The target was the gamma subunit of glutaconyl-CoA decarboxylase from Marinilabiliaceae, or possibly one domain of it. The site was a patch of strands and adjoining loops where hydrophobic side chains lay beside charged and polar ones. The binder was a nanobody (VHH). All structures and binding outcomes here were predicted computationally, and none was measured.

Target sequence: MKLIHHTKNYTLSGDKKVNIQVRDNKLHKINNRRTTIDIEDIENDEFLIKINGKSHVGEVLDLKQNEVSVVINGNTYHFTVDTELASKRKEKLAKNSGKKIAKINAPLPGEIVAVLMSEGQEVHKGEPVLILEAMKMQNEIVSPVNGIIKSIQVKAEDTVMKDQMLFDVDPEK

Starting nanobody: QLQLVESGGGLVQAGGSMRLSCAASRNISELYVGWHRQAPGKQRELVAKIWKQYTFYADSVKGRFTISRDNTKNTVYLQMNSLKVEDTAVYYCAASRPGSPNPYWGQGTQVTVSS

Residues were numbered sequentially along each chain, without an antibody numbering scheme. In the starting model, the binder's CDR1 and CDR3 met the target around L116, CDR2 reached across A114, E127, P128 and I131, and framework residue L46 rested against target H124. Each round made one substitution in the incumbent, the best design up to that point.

Round 1 made Y54I in CDR2, where the tyrosine lay against target I131 and E140 and hydrogen-bonded to Q138. The binder with Y54I was predicted to bind more avidly than the starting design, and it became the incumbent. Isoleucine kept the contacts with I131 and E140, gave up the hydrogen bond and reached target P128. A compact hydrophobic group fitted between P128 and I131 was apparently worth more than the polar contact.

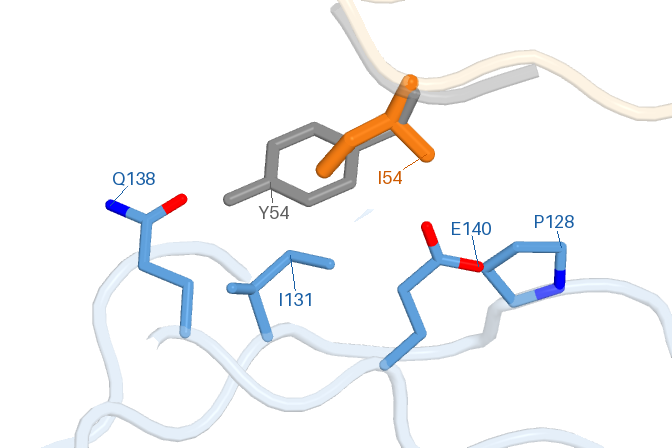
Y54I is shown with target P128, I131, Q138 and E140, with the old side chain in gray, the new one in orange and target residues in blue. The close-ups each come from a single predicted structure, whose polar contacts are dashed; some don't hold up in repeat predictions, and the text doesn't count them.

Round 2 made Y32I in CDR1, replacing a tyrosine that leaned on target L116. Predicted affinity turned out much higher, and the substitution joined Y54I in the incumbent. Isoleucine also touched L116, while binder K49 now nestled against target E127 in addition to forming its salt bridge. The smaller side chain may have let the surfaces settle closer, though these modest contact changes did not fully explain so large a gain.

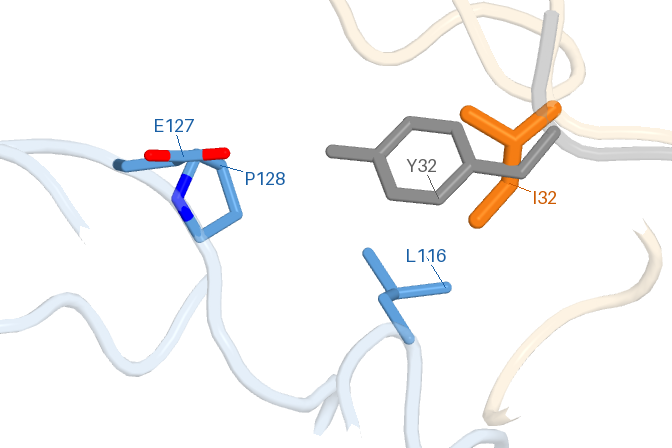
Y32I is shown with target L116, E127 and P128.

Round 3 made T55S at a CDR2 position with no lasting contact with the target. Next to the incumbent, the T55S variant bound about equally well in the prediction, and it was not kept. Serine did not engage the target either, so the missing methyl group probably had little part in the interface.

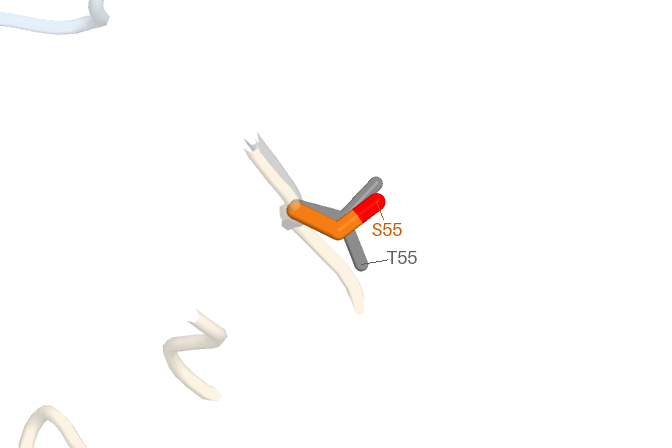
T55S is shown with no target residue near enough to draw.

Round 4 made I54P, replacing the CDR2 isoleucine that touched target P128, I131 and E140. This binder was expected to bind far less avidly than the incumbent, so I54 stayed. Proline held no steady contact, and its neighbours rearranged: binder W51 met target I131, and binder T55 took over from F56 against target P128. Proline restricts the backbone and lacks an amide hydrogen, so it may have distorted CDR2 as well as leaving the hydrophobic patch poorly covered.

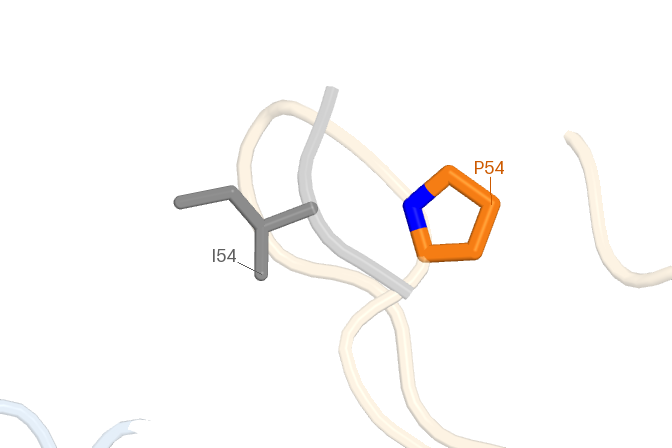
I54P is shown with the old binder laid onto the new pose and no target residue near enough to draw.

Round 5 made W51R in CDR2, where the tryptophan covered target A114 and L116. Computed affinity came out much lower, and the substitution was dropped. The variant could not be placed on the target with confidence, leaving no contacts to interpret. A flexible, charged side chain was presumably a poor replacement for a broad ring over nonpolar residues.

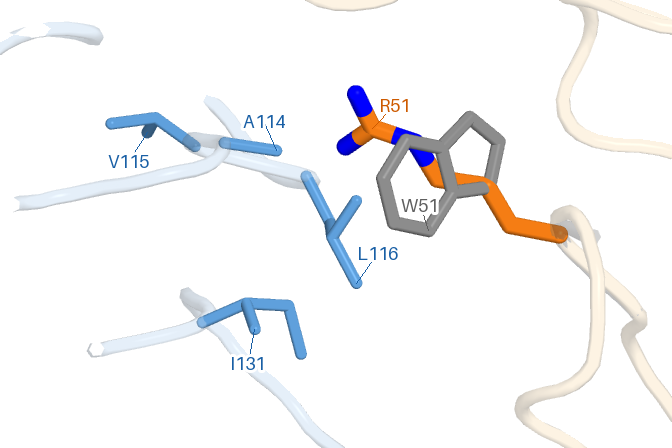
W51R is shown laid onto the earlier design's pose, with target A114, V115, L116 and I131.

Round 6 made W51I, exchanging the same ring over target A114 and L116 for a branched aliphatic group. Compared with the incumbent, the variant was predicted to bind far worse, and W51 was retained. Again no reliable binding arrangement emerged. Hydrophobicity alone seemed insufficient here, which suggested that the size or flatness of tryptophan mattered.

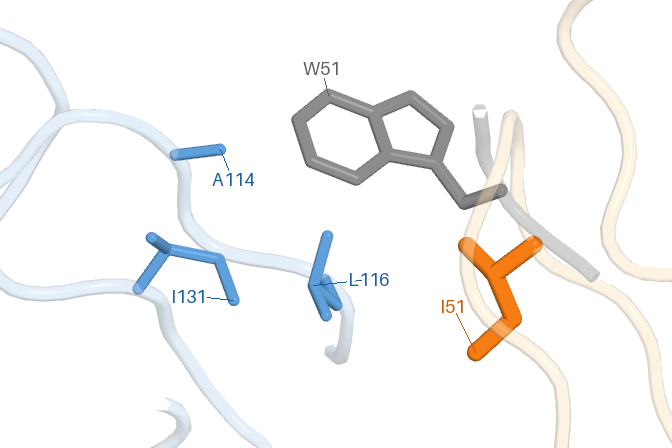
W51I is shown with target A114, L116 and I131.

Round 7 made Q53T in CDR2, where the glutamine had no consistent partner on the target. The binder with Q53T was expected to bind about as avidly as the incumbent, which stayed in place. Threonine found no partner either. Like position 55, this one probably tolerated the change because it contributed little to the contact surface.

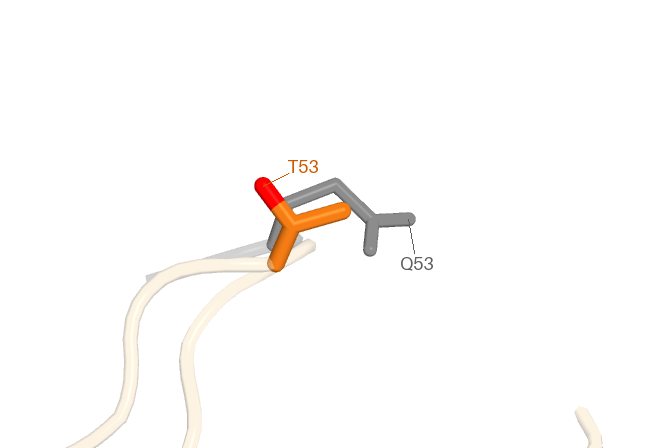
Q53T is shown with no target residue within drawing distance.

Round 8 made F56H in CDR2, where the phenylalanine lay along the target loop at H124, G126, E127 and P128. Modelled affinity turned out much lower, and F56 was kept. Histidine held on to only E127 and P128. Binder L46 also lost target H124, while binder W51 picked up target I131. The smaller, more polar ring likely covered too little of the loop to hold its H124 end against the nanobody.

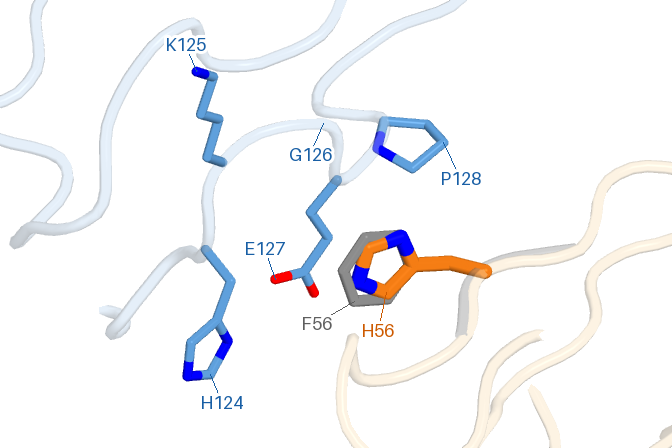
F56H is shown with target H124, K125, G126, E127 and P128.

Round 9 made I54Y, returning the original tyrosine to the spot where isoleucine met target P128, I131 and E140. Next to the incumbent, this variant bound worse in the model and was set aside. Tyrosine kept I131 and E140 and recovered its hydrogen bond to Q138, but lost P128. The preference seen in round 1 thus held with binder I32 present, again suggesting that contact with P128 outweighed that bond.

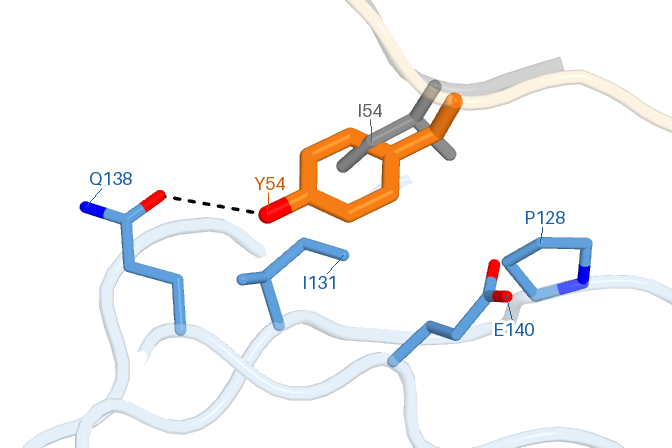
I54Y is shown with target P128, I131, Q138 and E140.

Round 10 made I54L, swapping the isoleucine against target P128, I131 and E140 for its isomer. The binder with I54L was predicted to bind less avidly, and the incumbent stood. Leucine touched P128 and E140 but missed I131. Because the isomers differ in where they branch, shape was the likely cause: of the residues tried here, only isoleucine reached both P128 and I131.

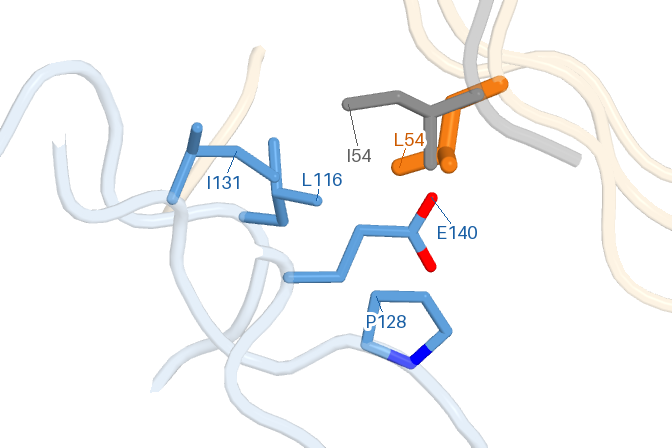
I54L is shown with target L116, P128, I131 and E140.

Round 11 made W51F, putting another aromatic residue where tryptophan sat on target A114 and L116. Predicted affinity came out lower, and the substitution was not carried forward. Phenylalanine kept L116 and touched I131 but no longer reached A114. The loss was milder than with arginine or isoleucine, consistent with a smaller flat ring doing part of the indole's job.

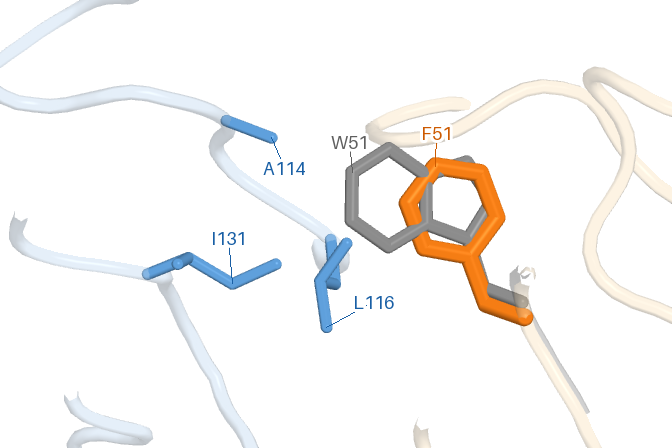
W51F is shown with target A114, L116 and I131.

Round 12 made W51L at the same tryptophan over target A114 and L116. Beside the incumbent, the W51L variant was computed to bind far worse, so the tryptophan remained. Leucine only grazed L116. Together with the other substitutions at this position, this pointed to a need for a wide aromatic face that could span A114 and L116.

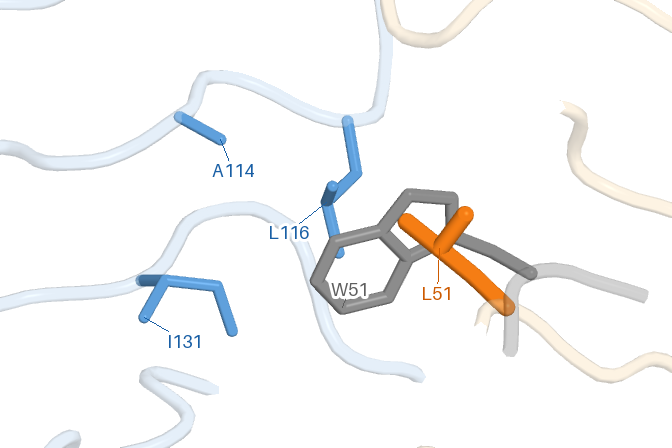
W51L is shown with target A114, L116 and I131.

Round 13 made G99L in CDR3, where the incumbent's glycine formed main-chain hydrogen bonds with the backbone of target V115 and L116. The binder with G99L was expected to bind far less avidly and was discarded. Leucine rested against V115, but the hydrogen bonds were gone. Glycine's small size and conformational freedom probably allowed the backbones to pair, and the new hydrophobic contact did not appear to compensate.

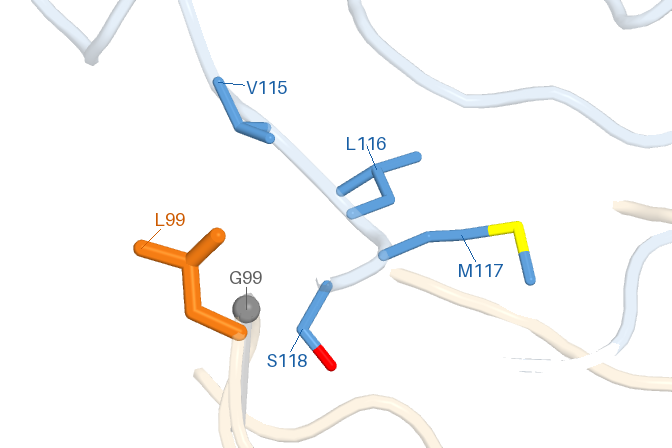
G99L is shown with target V115, L116, M117 and S118.

Round 14 made K49R in CDR2, where the lysine both lay against target E127 and formed a salt bridge with it. Affinity after K49R turned out lower in the prediction, and K49 stayed. Arginine preserved the salt bridge but lost the close packing. Positive charge was apparently only part of the requirement, and the bulkier guanidinium group may have fitted less snugly.

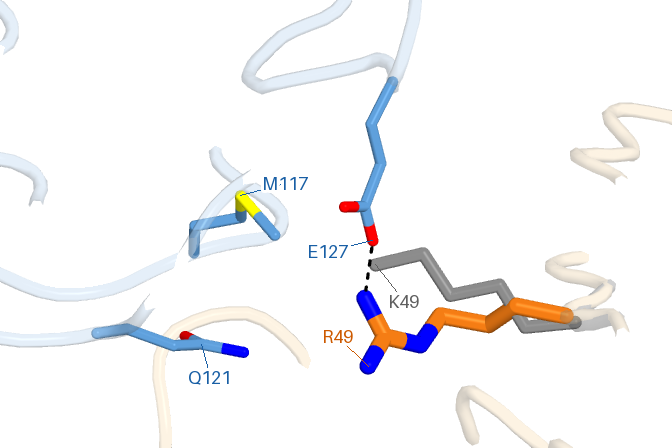
K49R is shown with the old binder laid onto the new pose, beside target M117, Q121 and E127.

Round 15 made F56N, replacing the CDR2 ring that spanned target H124, G126, E127 and P128. Next to the incumbent, the variant was predicted to bind far worse, and it was not adopted. Its position on the target was too uncertain to read contacts from. As with histidine, a smaller and more polar side chain probably could not supply the surface that phenylalanine offered this loop.

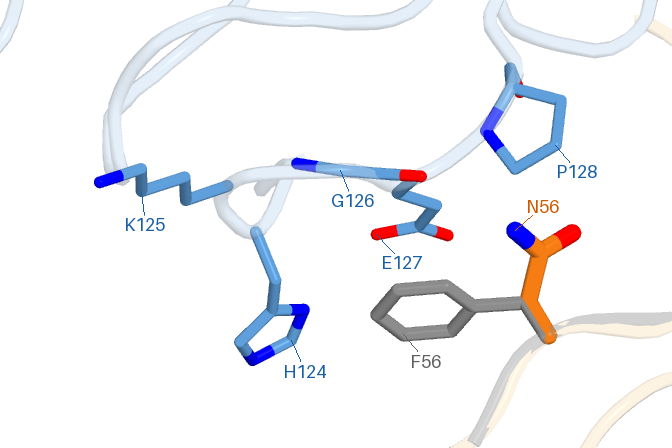
F56N is shown laid onto the earlier design's pose, with target H124, K125, G126, E127 and P128.

The best design overall carried Y32I and Y54I. It was predicted to bind far better than the starting nanobody, and its interface was modelled with moderate confidence.

Final sequence: QLQLVESGGGLVQAGGSMRLSCAASRNISELIVGWHRQAPGKQRELVAKIWKQITFYADSVKGRFTISRDNTKNTVYLQMNSLKVEDTAVYYCAASRPGSPNPYWGQGTQVTVSS

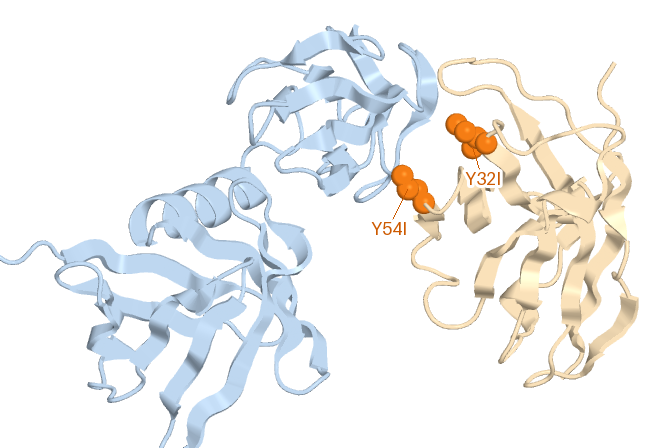
The whole final complex is shown with the target in pale blue, the binder in pale orange and the side chains changed by Y32I and Y54I as orange spheres.

For this target, the predictions favored closely fitted hydrophobic side chains, most of them in CDR2. The binder did best with tryptophan at 51 over target A114 and L116, isoleucine at 54 reaching P128 and I131, and phenylalanine at 56 along the loop from H124 to P128. Isoleucine was strongly preferred to tyrosine at binder position 32, beside target L116. The favored polar anchors were lysine at 49, paired with target E127, and glycine at 99, bonded to the backbone of target V115 and L116. Binder L46 and P98 also touched the target but were never varied, while the substitutions at 53 and 55 made little difference. The predictions argued against smaller or charged residues at 51, polar residues at 56, arginine at 49, a bulky side chain at 99, and tyrosine, leucine or especially proline at 54.